Engineer: The target is the phosphate regulon response regulator PhoB from an unclassified Bradyrhizobium: MEVPKNQASKQLSDGDEQSNSARVACSRDHLEFLDVVMDVRTQRVSRSGRPIKMRPVEFRLLQYFLEHPQQVFSRAELLSSIWGQHLHVVSRTVDVHVGRLRKALNKNGQPNCIRTVHSRGYSLDAQD

The starting nanobody, numbered sequentially along its chain, is: ELQLVESGGGLVQAGGSLTVSCAASGSTSGINLMGWSRQAPGKERELVAEILDDGSTNYADTVKGRFTISRDNAKNTLYLQMNSLKPEDTAMYYCAAHVENLSYYTIPWYWGQGTQVTVSG

Backbone model:
Amino acid sequence: MEVPKNQASKQLSDGDEQSNSARVACSRDHLEFLDVVMDVRTQRVSRSGRPIKMRPVEFRLLQYFLEHPQQVFSRAELLSSIWGQHLHVVSRTVDVHVGRLRKALNKNGQPNCIRTVHSRGYSLDAQD
Amino acid sequence: ELQLVESGGGLVQAGGSLTVSCAASGSTSGINLMGWSRQAPGKERELVAEILDDGSTNYADTVKGRFTISRDNAKNTLYLQMNSLKPEDTAMYYCAAHVENLSYYTIPWYWGQGTQVTVSG
């Protein structure tokens, strides 16, 4: 099966697969920050050990945040990463999907971990 | 494969109205977002309006109050009602759809061929 090599500029976090003779190339299939855990290969997310169902867009948003915990991403960066670079106007769509992601992550009374950084964007971070 | 076909473009006088539509066919499950973009000669393509699967809408400032986006989910058809048209609205209007698919890191967009809207006067 031919898989496109989407080694776009955003793939710096997994560029460590160097000389793999018989060993499996290192690729990040397991992501976690705080009590949030994602298995990329099986497309499963849990928080505090409880499974969370997500739609594909929210899953990719969370994956992007988990690949760079605590990094602040602008709406334009999130839009480009998830929806692609063909849009020329910043869309409020990012706000809607961040809201859905927060609702999914917080549904059992868990603390918010997607921080709004005033005038800058969003970050996966402990509040405060 | 998702296919998008625009129709309803044409010539209209300034101040007039026109509705363009976009029929979606094929693999229509998973459409997260649909929208209209336009491209005038010598200009970059720009977002005009978008509608999400929950019915929320966004508009470019240049068309707000004059244009209305809507979607008929039973017919998988997207509409753009354009009122109070101006010569600067002259452009090729493109339908676009974003389809949720976890097989790709960047989830793909699908585009139609476009329908020409020309505003004279």
């Amino acid at each position: 099966m031919e898989v496109p090599k989407n080694q776009a500029s955003k793939q710096l976090s997994d560029g460590d697969e160097q000389s793999n003779s018989a060993r499996v190339a290192c690729s990040r299939d397991h992501l976690e920050f705080l009590d949030v855990v994602m298995d990329v290969r099986t497309q499963r997310v849990s928080r505090s050990g409880r499974p969370i169902k997500m739609r594909p867009v929210e899953f990719r948003l969370l994956q992007y945040f988990l690949e760079h915990p605590q990094q602040v991403f602008s709406r334009a960066e999130l839009l480009s990463s998830i929806w692609g670079q063909h849009l020329h106007v910043v869309s409020r769509t990012v706000d809607v999907h961040v809201g859905r992601l927060r609702k999914a992550l917080n549904k059992n009374g868990q603390p918010n971990c997607i921080r709004t950084v005033h005038s800058r964007g969003y970050s996966l971070d402990a509040q405060d | 494969e998702l296919q998008l076909v625009e129709s309803g473009g044409g010539l209209v006088q300034a101040g007039g109205s026109l509705t363009v539509s976009c029929a979606a066919s094929g693999s229509t499950s998973g459409i997260n977002l649909m929208g209209w973009s336009r491209q005038a000669p010598g200009k970059e393509r720009e977002l005009v309006a978008e509608i999400l699967d929950d019915g929320s809408t966004n508009y470019a400032d240049t068309v707000k109050g004059r244009f209305t986006i809507s979607r008929d989910n039973a017919k998988n058809t997207l509409y753009l009602q354009m009122n109070s048209l101006k010569p600067e609205d002259t452009a090729m209007y493109y339908c676009a759809a974003h389809v949720e698919n976890l097989s790709y890191y960047t989830i793909p967009w699908y585009w139609g061929q476009g329908t020409q809207v020309t505003v004279s006067g």

Analyst: Every structure and outcome here comes from prediction rather than measurement.

Engineer: What does D54Q/E100V do, in the binder's CDR2 and CDR3?

Analyst: Predicted affinity falls sharply, so the start remains the working design. Binder D54 forms a salt bridge with target R100. Binder E100 forms one with target R55 and hydrogen-bonds to the backbone of target V57. Removing both charges plausibly explains the loss, but the mutant cannot be placed reliably.

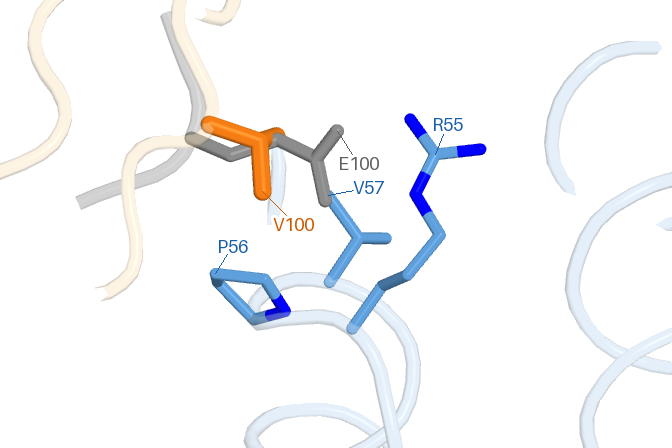
E100V is overlaid on the earlier pose near target R55, P56 and V57, with the old side chain gray, the new orange and the target residues blue. Only one of the repeated predictions is pictured each time, with dashes for its possible hydrogen bonds; the description keeps to bonds found in a majority of the models.

Engineer: And Y104T, in CDR3?

Analyst: The modelled interaction gets stronger, and this becomes the working design. The pose shifts, and the residue's backbone hydrogen bond moves from target R60 to Q43. Binder Y105 now lies against target Q43 and P56 and bonds to the M54 backbone. That may outweigh losing binder D53's bridge to target R55 and some packing by binder L102.

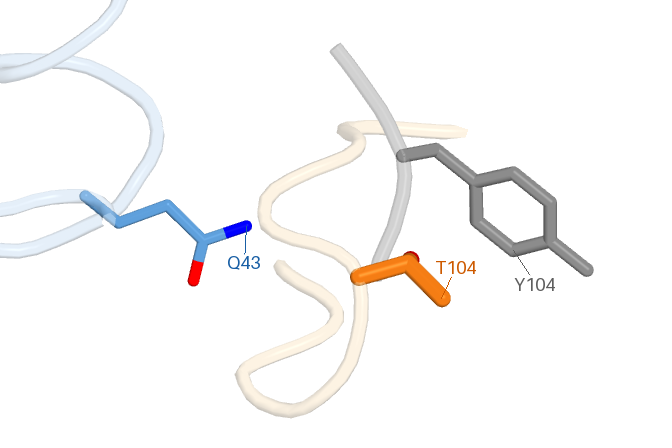
Y104T appears beside target Q43, with the old binder laid onto the new pose.

Engineer: How does D53N/E100D fare, in CDR2 and CDR3?

Analyst: It is predicted to destabilize the complex greatly, and no dependable pose emerges. Asparagine cannot keep binder D53's salt bridge to target R100. Aspartate retains binder E100's charge but may be too short for target R55 and V57. Either mutation could be responsible.

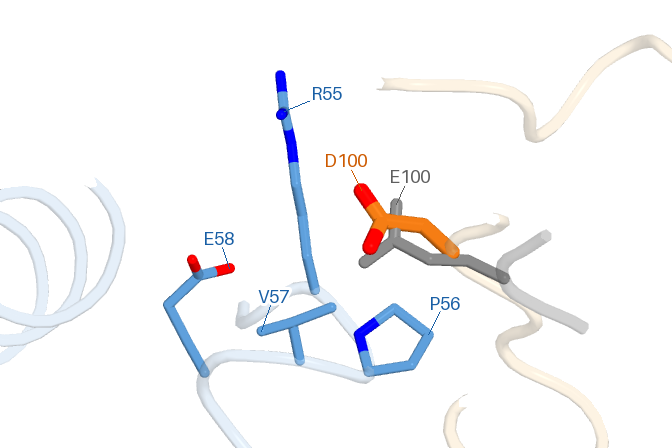
E100D is shown with target R55, P56, V57 and E58.

Engineer: What about L52F/N58F, both in CDR2?

Analyst: The predicted effect is negative. Binder F52 adds target T93 to leucine's contact with V96, and binder F58 rests against target V90 and R92, where asparagine made little contact. Binder D53 regains target R55, but hydrogen bonds from binder E50 to target T93 and binder Y105 to target R60 disappear, perhaps the price of fitting two rings.

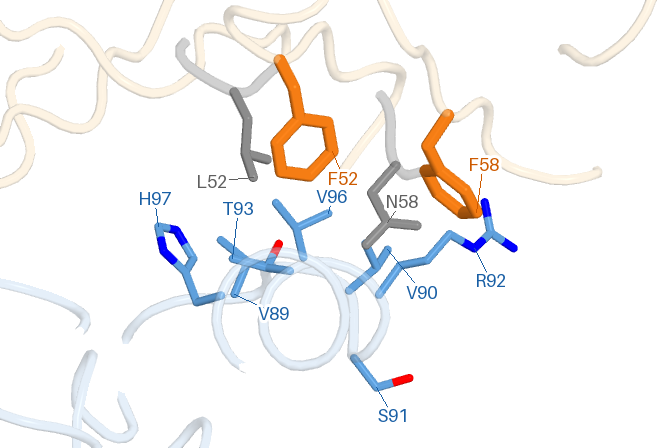
L52F/N58F is shown with target residues including V90, R92, T93 and V96.

Engineer: What happens with L33Y, in CDR1?

Analyst: Predicted affinity falls. Leucine touches target T93, whereas tyrosine meets H88 in a target loop. Binder L47 also gains target H88, while binder W111 loses target H86. The larger side chain may disturb how that loop sits against the framework.

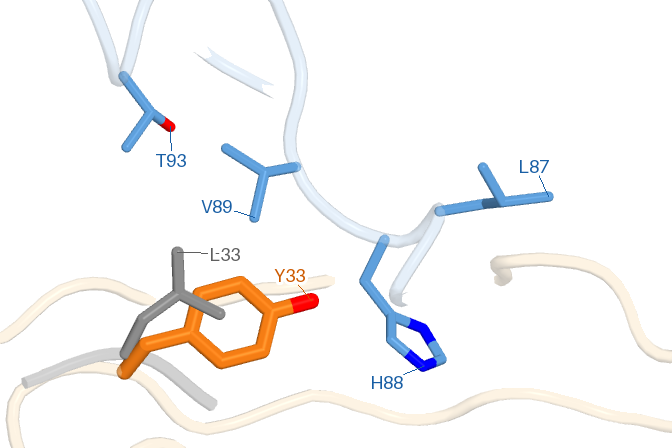
L33Y appears with target L87, H88, V89 and T93.

Engineer: And L52D, back in CDR2?

Analyst: The modelled interaction gets weaker. Leucine sits against V96 on a target helix, and aspartate hardly reaches it. A short, charged group is probably a poor partner for that nonpolar surface.

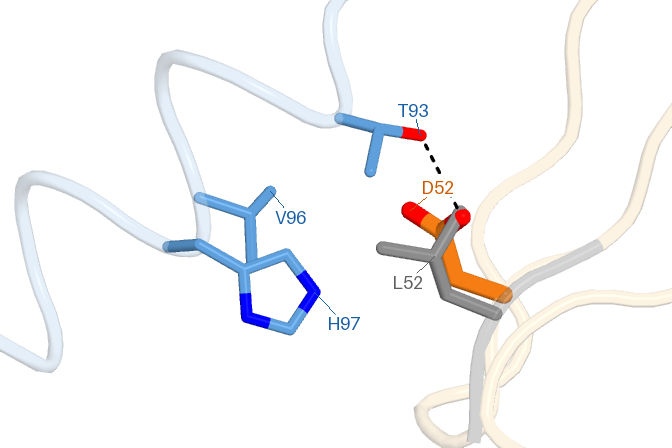
L52D is drawn beside target T93, V96 and H97.

Engineer: What does L52F do alone?

Analyst: It is predicted to destabilize the complex. The ring again covers target T93 and V96, and binder D53 regains target R55. However, binder H98 loses a hydrogen bond to target W83, and binder W111 leaves target H86. Extra bulk here seems to cost contacts elsewhere.

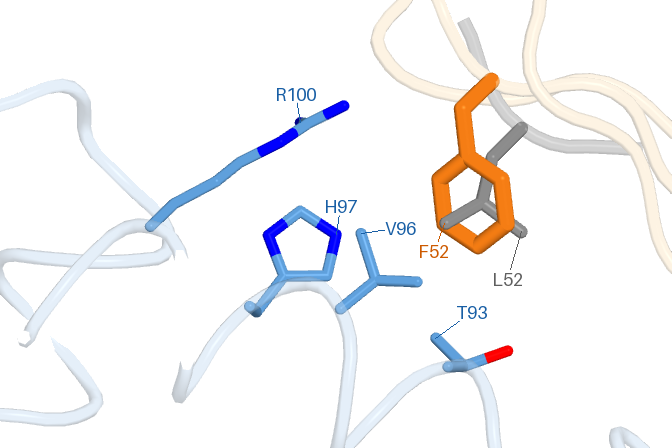
L52F is shown with target T93, V96, H97 and R100.

Engineer: How about L102F/I107V, in CDR3?

Analyst: Predicted affinity rises, and both mutations join the working design. Binder F102 lies against target R55 and P56, where leucine reached only P56. Binder V107 keeps target P56 and V57 but gives up R60 and I82. Binder D53 also recovers its bridge to target R55. The ring may help hold that arginine in place, though the two mutations' effects cannot be separated.

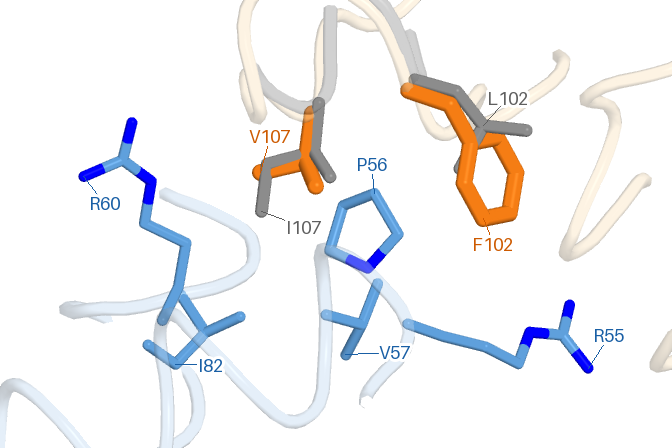
L102F/I107V appears with target R55, P56, V57, R60 and I82.

Engineer: What comes of E100F, in the same loop?

Analyst: The predicted effect is strongly negative. Phenylalanine retains only the contact with target P56, losing the R55 salt bridge and the V57 backbone bond. Binder F102 also loses target R55. Glutamate's polar contacts appear to be worth much more than any repulsion from nearby target E58.

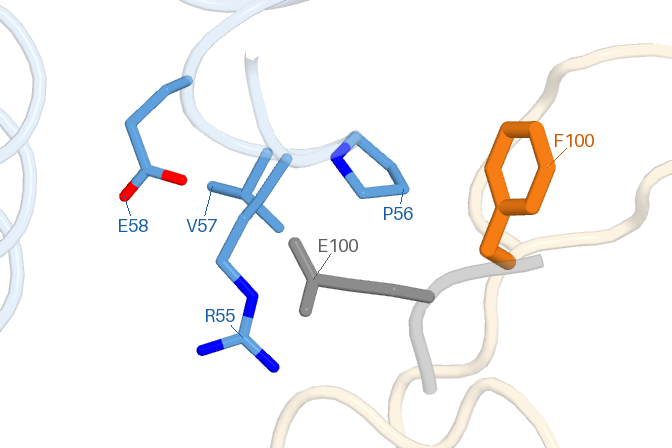
E100F is drawn with target R55, P56, V57 and E58.

Engineer: And H98W/E100V, also in CDR3?

Analyst: The modelled interaction gets much weaker. Tryptophan keeps histidine's packing against target W83, bonds to its backbone and reaches target H88 and V89. Valine, however, touches only target P56, and binder F102, Y105 and V107 each lose a contact along target M54 to P56. Given E100F, the missing glutamate is the likelier cause.

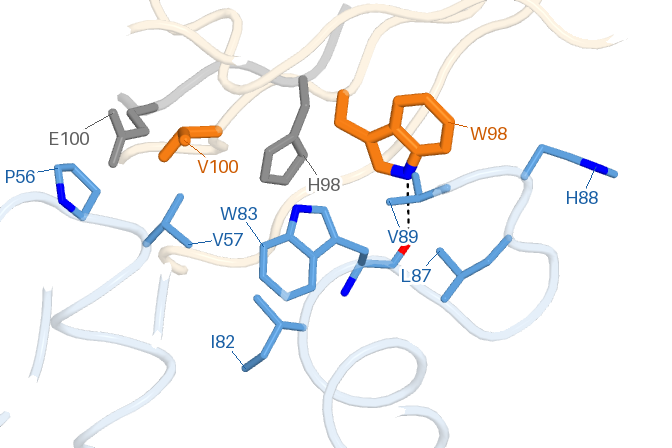
H98W/E100V is shown with target residues including P56, V57, W83, H88 and V89.

Engineer: What does E50V do, in CDR2?

Analyst: Predicted affinity is essentially unchanged, and the working design keeps E50. A hydrogen bond to target T93 gives way to packing against target V90, while binder L52 picks up target T93. These exchanges may roughly cancel.

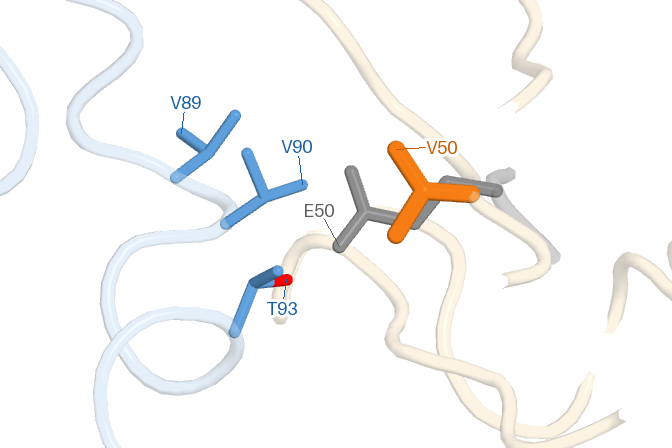
E50V appears beside target V89, V90 and T93.

Engineer: How does D54P/N58R fare, in that loop too?

Analyst: Predicted affinity drops steeply, with no trustworthy pose to inspect. Proline removes the charge that pairs binder D54 with target R100 and may distort the loop. Binder N58 touches target V90, and an arginine there might be repelled by target R92. Neither explanation is tested alone.

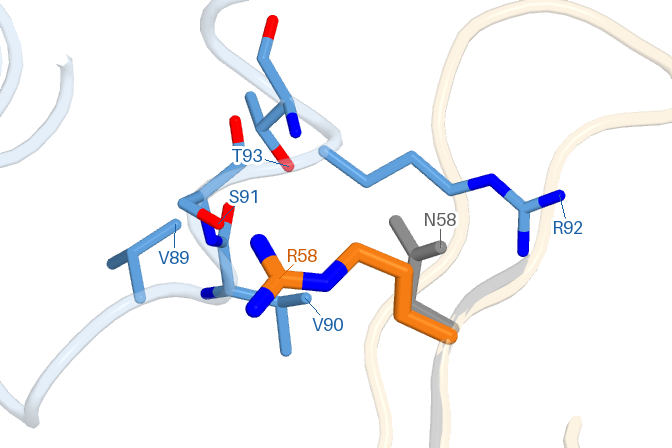
N58R is overlaid on the earlier pose beside target V89 through T93.

Engineer: What about H98L/T106D, in CDR3?

Analyst: The pair is predicted to stabilize the complex and is carried forward. Leucine preserves histidine's packing against target W83. Binder T106 only grazes target P56 and R60, whereas aspartate forms a salt bridge with R60. Binder T104 also gains a backbone bond to target Q43, while binder L47 loses target V90. The new charge pair is a plausible reason, but leucine may contribute too.

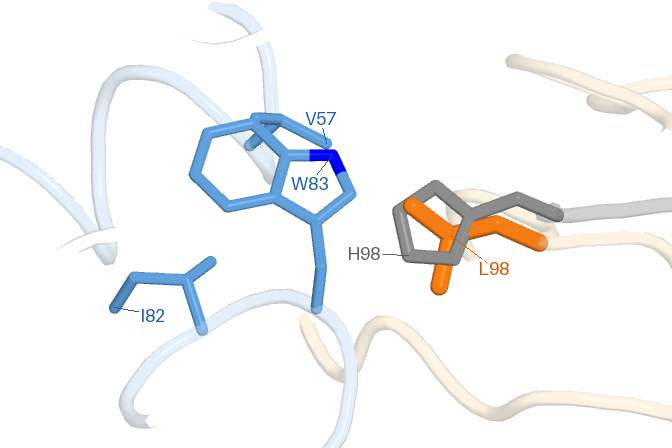
H98L is shown with target V57, I82 and W83.

Engineer: What happens with T104Y, restoring the starting CDR3 residue?

Analyst: The modelled interaction weakens greatly, and the mutant's placement is uncertain. Binder T104 bonds to target Q43 and R60 through its backbone, so those contacts alone don't explain the side-chain preference. Tyrosine is accommodated in the starting design, but its bulk may not suit the loop's present arrangement.

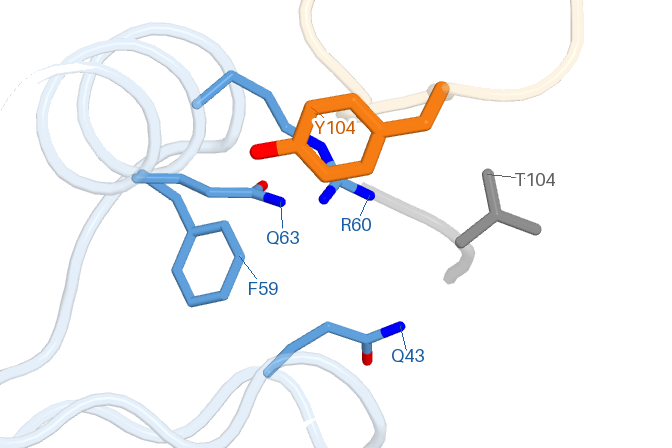
T104Y is overlaid on the earlier pose near target Q43, F59, R60 and Q63.

Engineer: And N32F/F102Y, in CDR1 and CDR3?

Analyst: The predicted effect is large and negative. Binder N32 only brushes the target, while phenylalanine there contacts target V57, W83 and H97. Binder Y102 keeps target P56 but loses R55. Crowding at binder position 32 or the lost arginine contact could be responsible, but the contacts don't settle it.

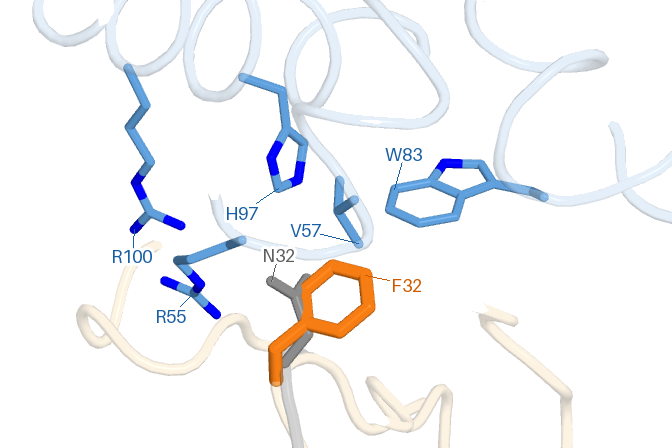
N32F is drawn with target R55, V57, W83, H97 and R100.

Engineer: What does W109M do, in CDR3?

Analyst: The predicted effect is about neutral, and binder W109 stays. Methionine still touches target W83 but lacks tryptophan's hydrogen bond to that residue's backbone and its packing against target L87. Those two contacts apparently add little.

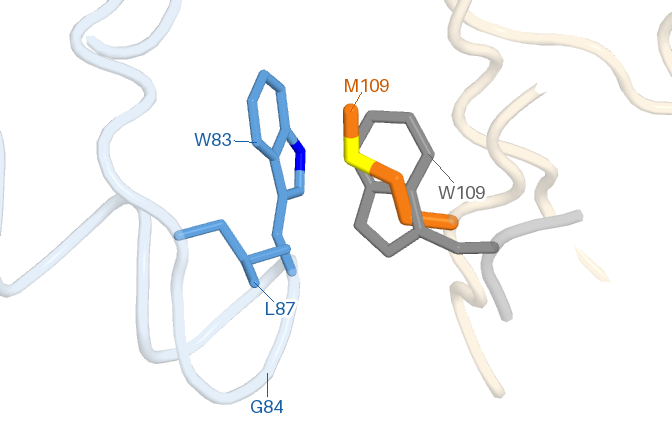
W109M appears beside target W83, G84 and L87.

Engineer: Which design comes out best overall?

Analyst: The one carrying H98L/L102F/Y104T/T106D/I107V. Its modelled interaction is far stronger than the starting design's, with moderate confidence in the predicted interface. Its sequence is: ELQLVESGGGLVQAGGSLTVSCAASGSTSGINLMGWSRQAPGKERELVAEILDDGSTNYADTVKGRFTISRDNAKNTLYLQMNSLKPEDTAMYYCAALVENFSTYDVPWYWGQGTQVTVSG

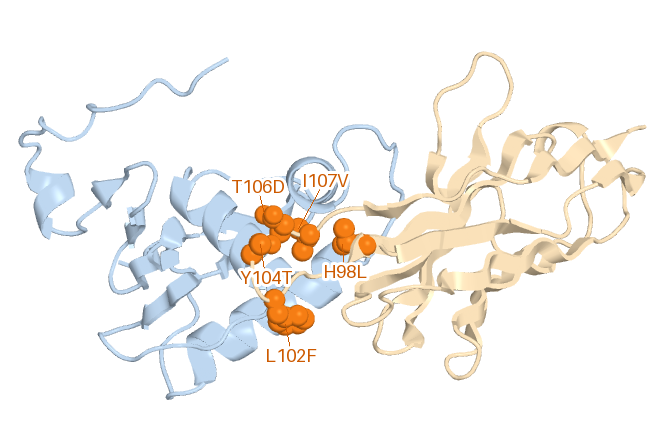
The whole final complex shows the target in pale blue and the binder in pale orange, with side chains that differ from the start as orange spheres.

Engineer: What does this target want from a binder?

Analyst: The predictions favor acidic side chains facing its arginines: binder E100 at target R55, binder D53 at target R55 and R100, binder D54 at target R100, and binder D106 at target R60. The case for binder E100 is clearest, since the others change only in double mutants.

They also favor close CDR3 packing around target P56, supplied by binder F102, Y105 and V107, with a small threonine at binder position 104. Binder L52 offers a medium-sized nonpolar group to target V96, and binder L98 and W109 cover target W83. There is some freedom at binder positions 50 and 109, which tolerate valine and methionine respectively.

In the binder, the predictions argue against replacing E100, returning tyrosine to 104, putting aspartate at 52, or adding the rings of L33Y and L52F. They also disfavor N32F/F102Y and the pairs that remove D53 or D54. Added packing is not expected to help when it comes at the expense of the salt bridges and hydrogen bonds that appear to anchor the loops.